# Shaping a minibinder against a GCN5-related N-acetyltransferase

The target is a GCN5-related N-acetyltransferase from Bacteroidota, possibly one domain of a larger protein. The site spans several helices, strands and loops, mixing aromatic and aliphatic side chains with polar and charged ones.

Target sequence: MNITIRKGVEADYPAIIELIHQFALYQKTPQSVTNSAEQMKADNNLFQCFVAVDDSNRIIGYAAWFFAYFSWTGKALYLDDLYVVESARGKSIGTRLLQTVIDHARGTNCVKVRWQVSNWNKPAIAFYRKMGALIDDVEMNCHFELRH

The starting binder has 69 residues in three helices: MSEEERRWEERAERLLKRLARIEGLPIEEAREKLLIIAIAEAMQAVGEAFFEALEKALDRIEERKREEQ

The two are predicted to dock like this:
Amino acid sequence: MNITIRKGVEADYPAIIELIHQFALYQKTPQSVTNSAEQMKADNNLFQCFVAVDDSNRIIGYAAWFFAYFSWTGKALYLDDLYVVESARGKSIGTRLLQTVIDHARGTNCVKVRWQVSNWNKPAIAFYRKMGALIDDVEMNCHFELRH
Amino acid sequence: MSEEERRWEERAERLLKRLARIEGLPIEEAREKLLIIAIAEAMQAVGEAFFEALEKALDRIEERKREEQ
């Protein structure tokens, strides 16, 4: 199987949203997906992704990310989501997708890449710390749903 | 630092040295590569399963290296 990694474009969004639903179902939280391909197209200046494409031109994985600017430290790339279809796992496709994201962060002068880890996942936190990642466990995330 | 946290850090260090050996890389290059593998292959796994997933990923890399010989 020959896999190509490329930037996702608007024509890909229907296929990408299907993978997002597949991921949410696999995680047993399908009701958490409230986005749509139409909404992604309207917000295409914010949604960024790389896709993995197989020999049949099917999208079999994606890495979703966005640029963020932090007033104290500057430009960062935030890794939002990374998924590979079950039938294509164990072939380092996820690693290739993430490597592409990291290369892009460097090529666009980001000072860091950010991701999340659950606070109860102590082994992963210890691993990330040992690898030199900074864990921000003092300032908590807050969010407030906006009404329409 | 707890004894359990120390054990996990030691396990991470062993995986780092292992990857550096498998790939023939300086430790700093192996560190970044191992971090990428962990995020990509083990991020969804919790607890012991996190390290198990990462170890399996390194097993696959090592197998591919042997087949290239």
């Amino acid at each position: 199987m020959n896999i190509t990694i490329r930037k996702g474009v608007e024509a890909d969004y229907p296929a990408i949203i299907e993978l997002i639903h597949q991921f949410a179902l696999y995680q047993k939280t399908p009701q958490s997906v409230t986005n749509s391909a139409e909404q992604m197209k309207a917000d295409n200046n914010l949604f960024q992704c790389f896709v993995a494409v197989d020999d049949s031109n099917r999208i079999i994985g994606y890495a979703a990310w966005f640029f963020a600017y932090f007033s104290w430290t500057g430009k960062a790339l935030y890794l939002d989501d990374l998924y590979v279809v079950e039938s294509a796992r164990g072939k380092s496709i996820g690693t290739r997708l993430l490597q592409t994201v990291i290369d892009h962060a460097r090529g666009t002068n980001c000072v860091k890449v950010r991701w999340q880890v659950s606070n109860w996942n102590k082994p992963a936190i210890a691993f990330y710390r040992k690898m030199g990642a900074l864990i921000d466990d003092v300032e908590m995330n807050c969010h407030f749903e906006l009404r329409h | 630092m707890s004894e359990e946290e120390r054990r996990w850090e030691e396990r991470a260090e062993r995986l780092l040295k292992r990857l550096a050996r498998i790939e023939g890389l300086p430790i700093e290059e192996a560190r970044e590569k191992l971090l990428i593998i962990a995020i990509a292959e083990a991020m969804q796994a919790v607890g012991e399963a996190f390290f198990e997933a990462l170890e399996k990923a390194l097993d696959r890399i090592e197998e591919r290296k042997r087949e290239e010989q």

Every structure and binding outcome here comes from computation rather than measurement.

Initially, binder helix 2 lies against target L98, W115 and Y128, while all three binder helices meet target F127. A script chooses the substitutions, and each candidate is built on and compared with the current lead, the best design so far. Only improvements are carried forward.

## 1. What do I37T and E48Q do?

Prediction: The candidate is a poorer predicted binder.

Position 37 in helix 2 only grazes target T95, as either isoleucine or threonine. Loop position 48 trades a marginal contact with target P123 for one with W120. Farther away, binder E5 loses its salt bridge to target R129, but the local contacts offer no clear explanation.

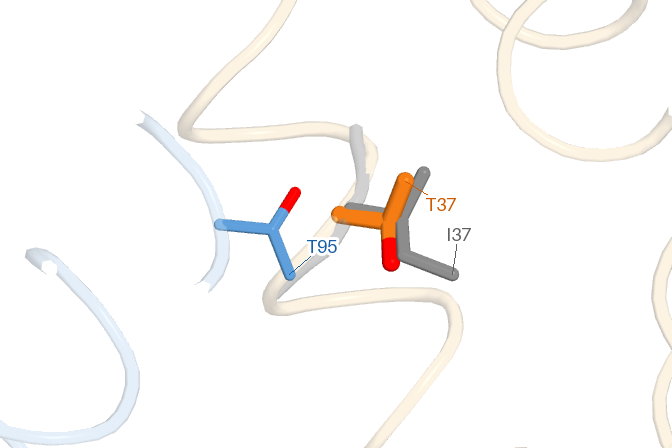
I37T beside target T95, with the old side chain gray, the new one orange and the target blue. Throughout, dashed lines are the polar contacts of just the one model drawn; the description keeps to bonds found in a majority of the models.

## 2. How do F51W and L54R fare?

Prediction: Together they are computed to be very unfavorable.

In the current lead, both helix 3 residues rest against target F127, and binder F51 also meets target P123. The candidate cannot be placed reliably. A larger ring and a new charge may suit this hydrophobic patch poorly.

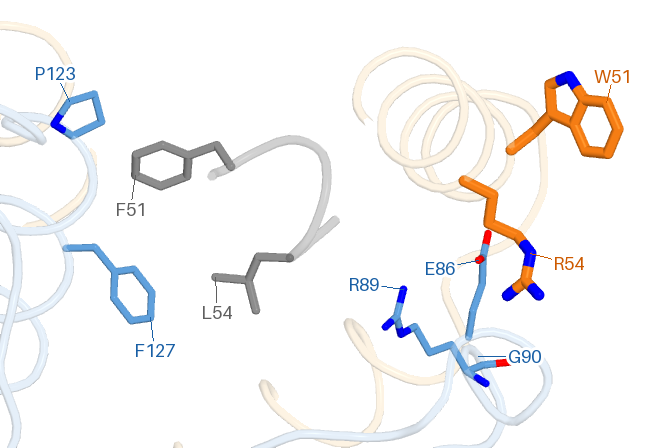
F51W and L54R laid onto the earlier pose, with target E86, R89, G90, P123 and F127.

## 3. What follows from A40E and E48I?

Prediction: The pair is predicted to destabilize the complex severely.

Binder A40 in helix 2 sits against target G94, T95 and L98, while binder E48 merely brushes target P123. No dependable arrangement emerges after the change, so neither substitution can be singled out.

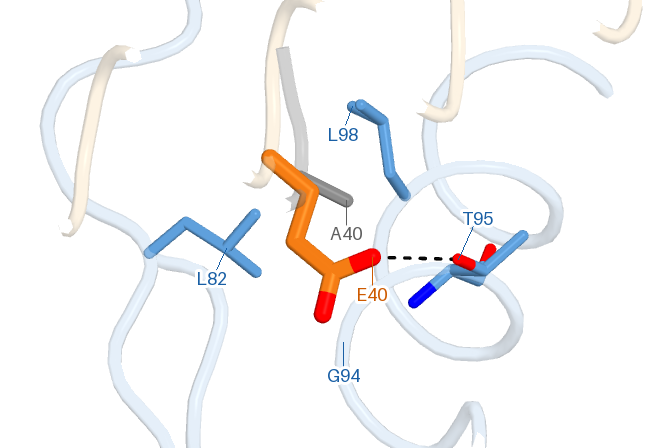
A40E among target L82, G94, T95 and L98.

## 4. How does helix 2 take R31P and L35F?

Prediction: This is a far poorer predicted binder.

Binder R31 normally hydrogen-bonds to the backbone of target K130, and binder L35 nestles against target W115 and Y128. The new binding geometry is uncertain. Proline could distort the helix, and phenylalanine could crowd the aromatic pocket.

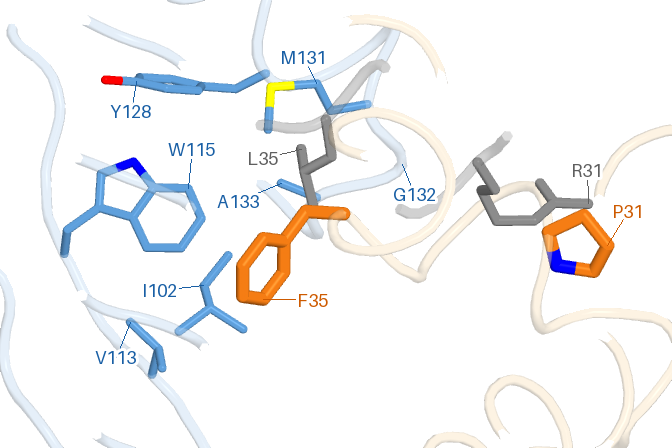
L35F and R31P near target I102, W115, Y128 and M131.

## 5. What about A12I and A38F?

Prediction: The substitutions are predicted to be very harmful.

These alanines, in helices 1 and 2, both touch target F127. With larger side chains the binder finds no convincing placement, perhaps because there is little room around that ring.

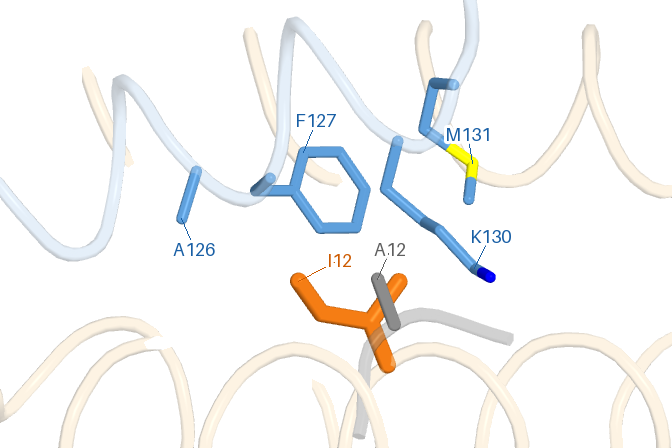
A12I beside target A126, F127, K130 and M131.

## 6. What happens with R31E and I37E?

Prediction: The change is computed to be strongly unfavorable.

Binder R31 holds target K130 and M131, whereas binder I37 hardly reaches target T95. The candidate's contacts cannot be trusted, but glutamate cannot donate arginine's hydrogen bond to a backbone carbonyl, which may contribute.

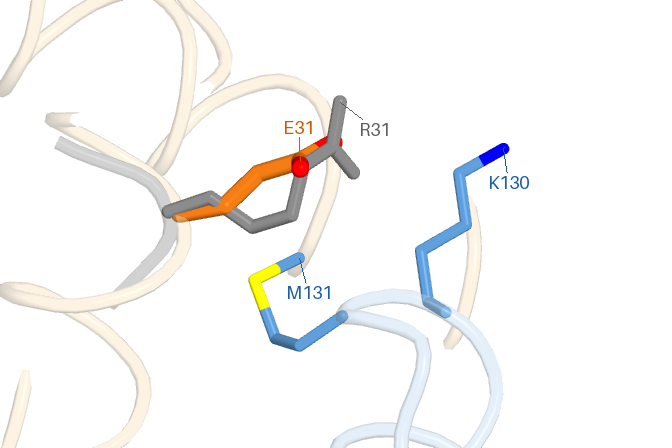
R31E next to target K130 and M131.

## 7. How do R21E and V46T compare with the current lead?

Prediction: They are predicted to be harmless but no better, and are not kept.

Position 21 in helix 1 has no lasting target contact either way. In the loop, threonine preserves valine's contact with target W120 and adds N121, while binder Q44 loses its hydrogen bond to target Q27.

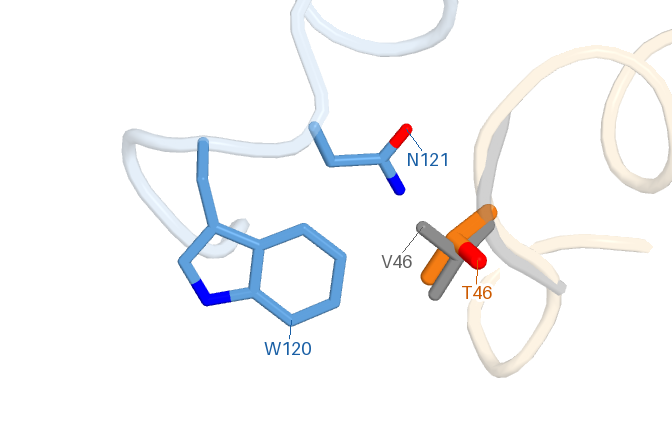
V46T beside target W120 and N121.

## 8. What is the effect of R31M and G47N?

Prediction: They are predicted to destabilize the complex greatly.

Methionine still touches target M131 but gives up the hydrogen bond to target K130. Asparagine loses the bond that the loop glycine's backbone makes to target N121. The binder shifts and helix 1 sheds contacts with target R129 and K130, suggesting that one or both bonds help position it.

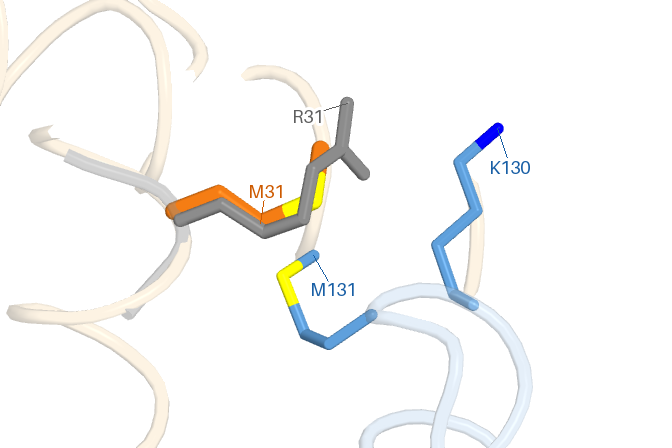
R31M next to target K130 and M131.

## 9. How does the loop respond to A45D and V46T?

Prediction: The candidate is a better predicted binder and becomes the current lead.

The loop leaves target N121 and W120, and both new residues hydrogen-bond through their backbones to target Y26. Binder D45 also touches target F23 and bonds to Q27, while binder M43 settles against target L79, D81 and L82. V46T brings no gain in candidate 7, so aspartate is the likelier driver.

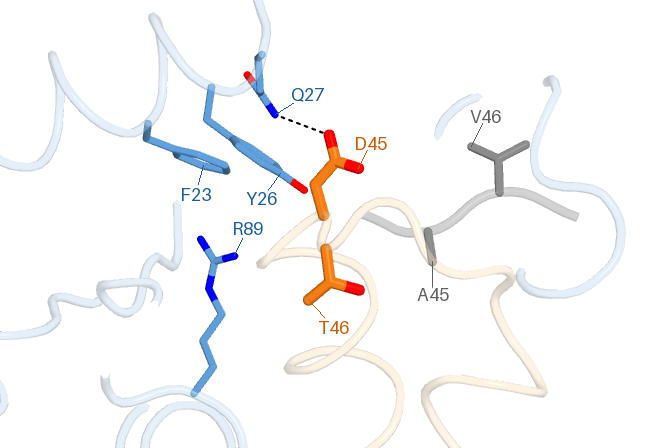
A45D and V46T with target F23, Y26, Q27 and R89, the old binder laid onto the new pose.

## 10. What do I36N and F50Y bring?

Prediction: The pair is predicted to be highly harmful.

Binder I36 in helix 2 lies against target L98, Q99 and I102, and binder F50 in helix 3 against target P123, A124 and F127. No reliable complex is modelled. Both substitutions put polar groups into largely nonpolar surroundings, where they may lack partners.

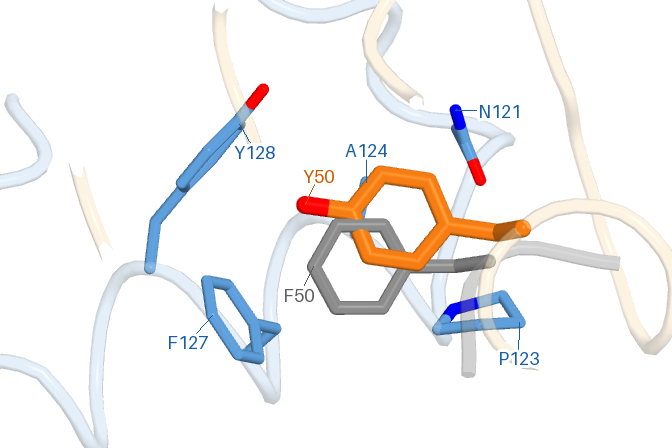
F50Y among target N121, P123, A124, F127 and Y128.

## 11. Where do R21E and D45I take the design?

Prediction: They yield a much poorer predicted binder.

Binder D45 engages target F23, Y26 and Q27, and without it the placement is unresolved. This sequence differs from candidate 7 only by isoleucine instead of alanine at position 45. That implicates isoleucine, whose branched, nonpolar side chain may fit the loop badly.

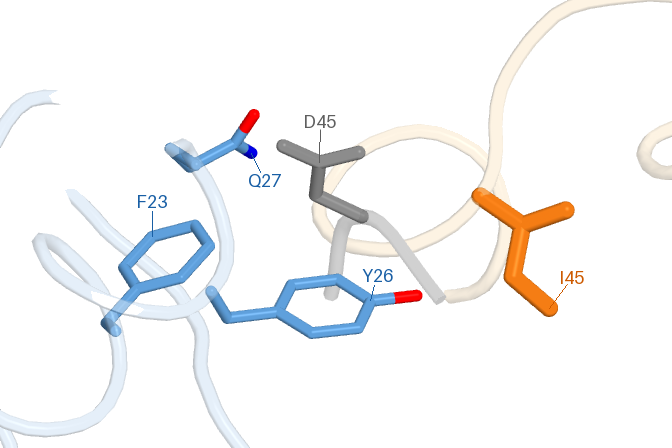
D45I beside target F23, Y26 and Q27.

## 12. How do A38G and A40E fare?

Prediction: They are predicted to stabilize the complex, and both join the current lead.

Binder E40 reaches target L82 and hydrogen-bonds to both the backbone and side chain of target T95. That residue lies near the start of a helix, where exposed backbone NH groups typically welcome a carboxylate. Glycine at 38 loosens contact with target F127, yet binder R31 regains its bond to target K130, lost in candidate 9. A40E also appears in candidate 3, so its context evidently matters.

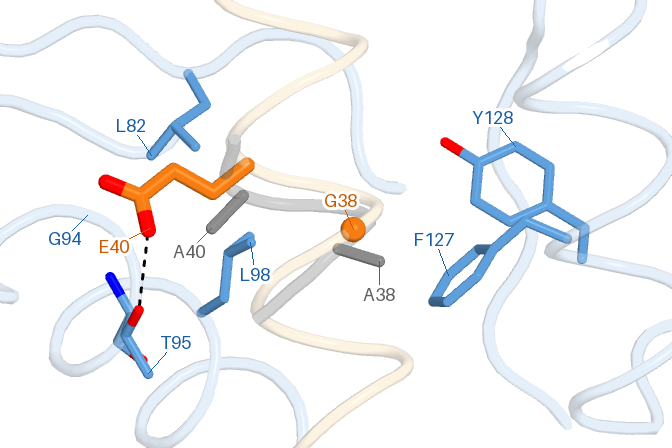
A40E and A38G with target L82, G94, T95, L98, F127 and Y128.

## 13. What comes of A12F and R60Q?

Prediction: The combination is computed to be very unfavorable.

Binder A12 tucks against target F127 and K130, and binder R60 in helix 3 bonds to the backbone of target G90. The candidate has no well-defined position. As in candidate 5, bulk at 12 is a suspect, though losing arginine may also count.

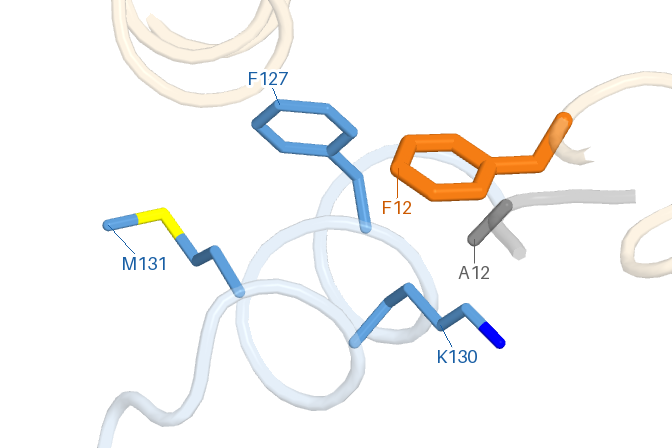
A12F near target F127, K130 and M131.

## 14. What do L34Q and R60P change?

Prediction: The result is a far poorer predicted binder.

Glutamine at 34 in helix 2 still meets target F127 and M131, but offers these nonpolar residues an amide. Proline at 60 loses target G90 and may bend helix 3. Binder T46 also loses its bond to target Y26.

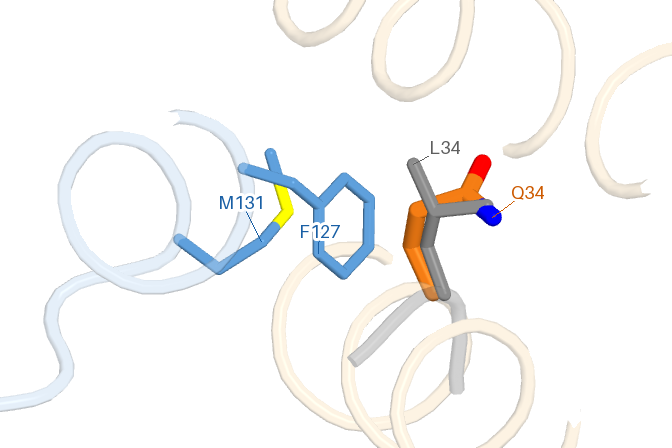
L34Q against target F127 and M131.

## 15. What happens with L35W and M43S?

Prediction: They are predicted to destabilize the complex substantially.

Tryptophan keeps leucine's contacts with target W115, Y128 and M131 and adds I102 and V113. Serine, however, gives up methionine's packing against target L79, D81 and L82. The cost could come from that vacancy, from crowding at 35, or both.

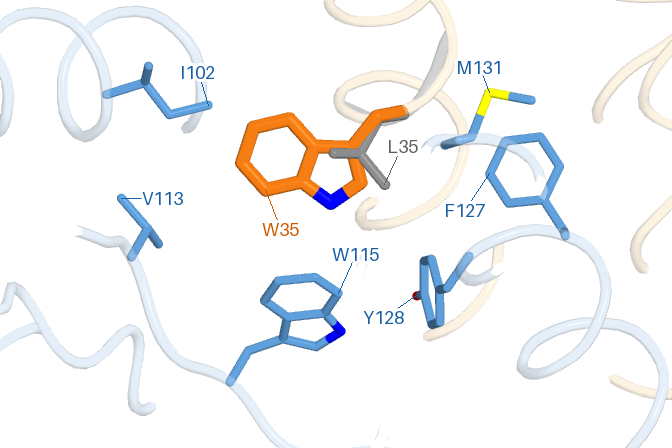
L35W among target I102, V113, W115, Y128 and M131.

## 16. How do W8M and E40D perform?

Prediction: The pair is computed to be roughly neutral, so the current lead stays.

Methionine in helix 1 covers target K122, P123 and A126, as tryptophan does. Aspartate retains both hydrogen bonds to target T95, suggesting that either acid can serve at position 40.

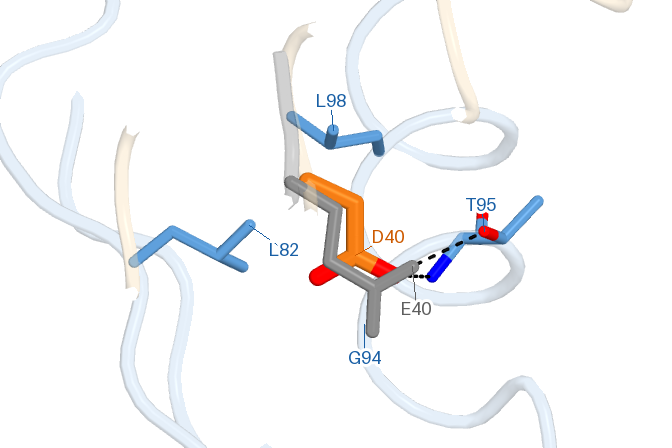
E40D beside target L82, G94, T95 and L98.

## 17. What if E40D comes with L54G?

Prediction: This pairing is predicted to be harmful.

Aspartate again holds target T95, but glycine at 54 loses target F127. Given candidate 16, L54G is the probable cause: it removes hydrophobic packing and may make helix 3 less stable.

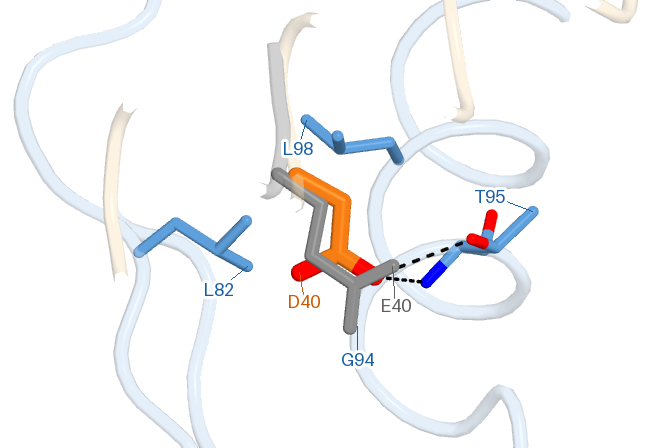
E40D with target L82, G94, T95 and L98.

## 18. What follows from L34Q and Q44E?

Prediction: The substitutions are computed to be strongly unfavorable.

At the end of helix 2, binder Q44 bonds to the backbone of target V84, whereas glutamate only skims target Y26 and R89. Binder Q34 stays against target F127 and M131. Both L34Q candidates do badly, though neither tests it alone.

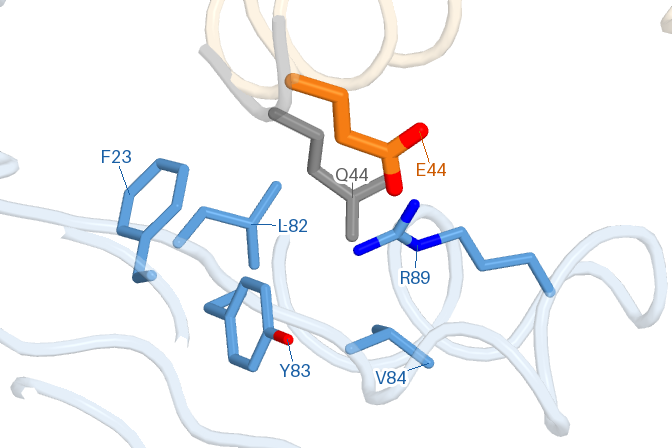
Q44E near target F23, L82, Y83, V84 and R89.

## 19. What do A42D and Q44M do?

Prediction: They are predicted to be helpful, and both are carried forward.

Binder A42 in helix 2 scarcely reaches the target, but aspartate hydrogen-bonds to target N121 and Y128. Methionine at 44 exchanges a hydrogen bond for packing against target L82, V84 and R89. Either or both could supply the gain.

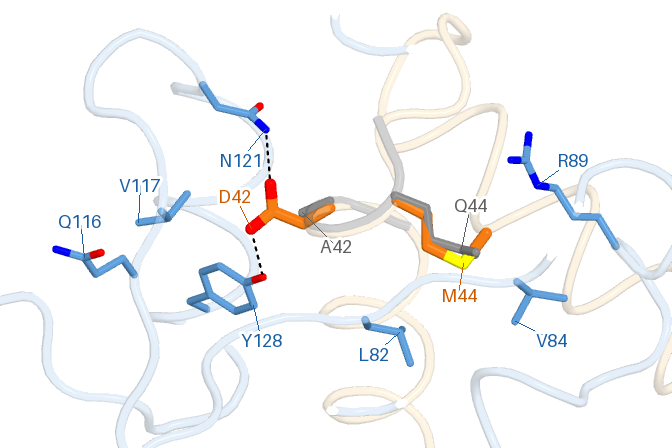
Q44M and A42D with target L82, V84, R89, N121 and Y128.

## What this target wants

Candidate 19 is the best design and a far better predicted binder than the start. It carries A38G, A40E, A42D, Q44M, A45D and V46T, and its interface is modelled with confidence.

Final sequence: MSEEERRWEERAERLLKRLARIEGLPIEEAREKLLIIGIEEDMMDTGEAFFEALEKALDRIEERKREEQ

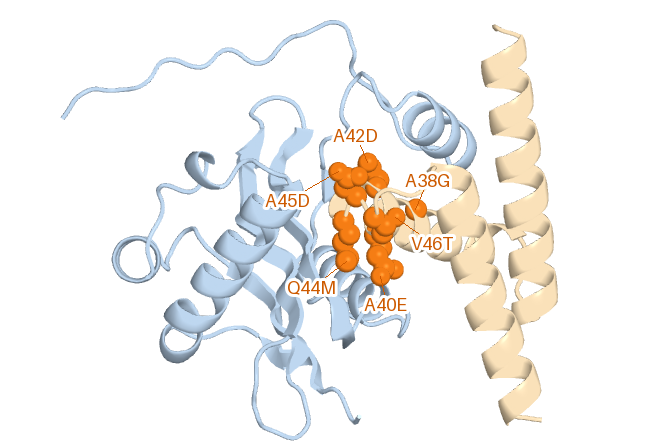
The final complex, with the target pale blue, the binder pale orange and side chains that differ from the start as orange spheres.

The predictions favor a hydrophobic core. Binder L34, F50, F51 and L54 surround target F127, while binder L35, I36 and I39 cover the surface formed by target L98, W115 and Y128. Methionines at binder 43 and 44 extend the packing to the strand around target L82.

They also favor well-placed polar groups: an acid at binder 40 for target T95, aspartate at 42 for target N121 and Y128, and arginine at 31 for the backbone of target K130. The binder's D45 and T46 present their backbones to target Y26.

The computed results argue for small residues at binder 12 and 38, and against polar replacements in the core, larger rings at 35, isoleucine at 45 and prolines within helices. Because the substitutions come in pairs, most of these single-position preferences remain inferences.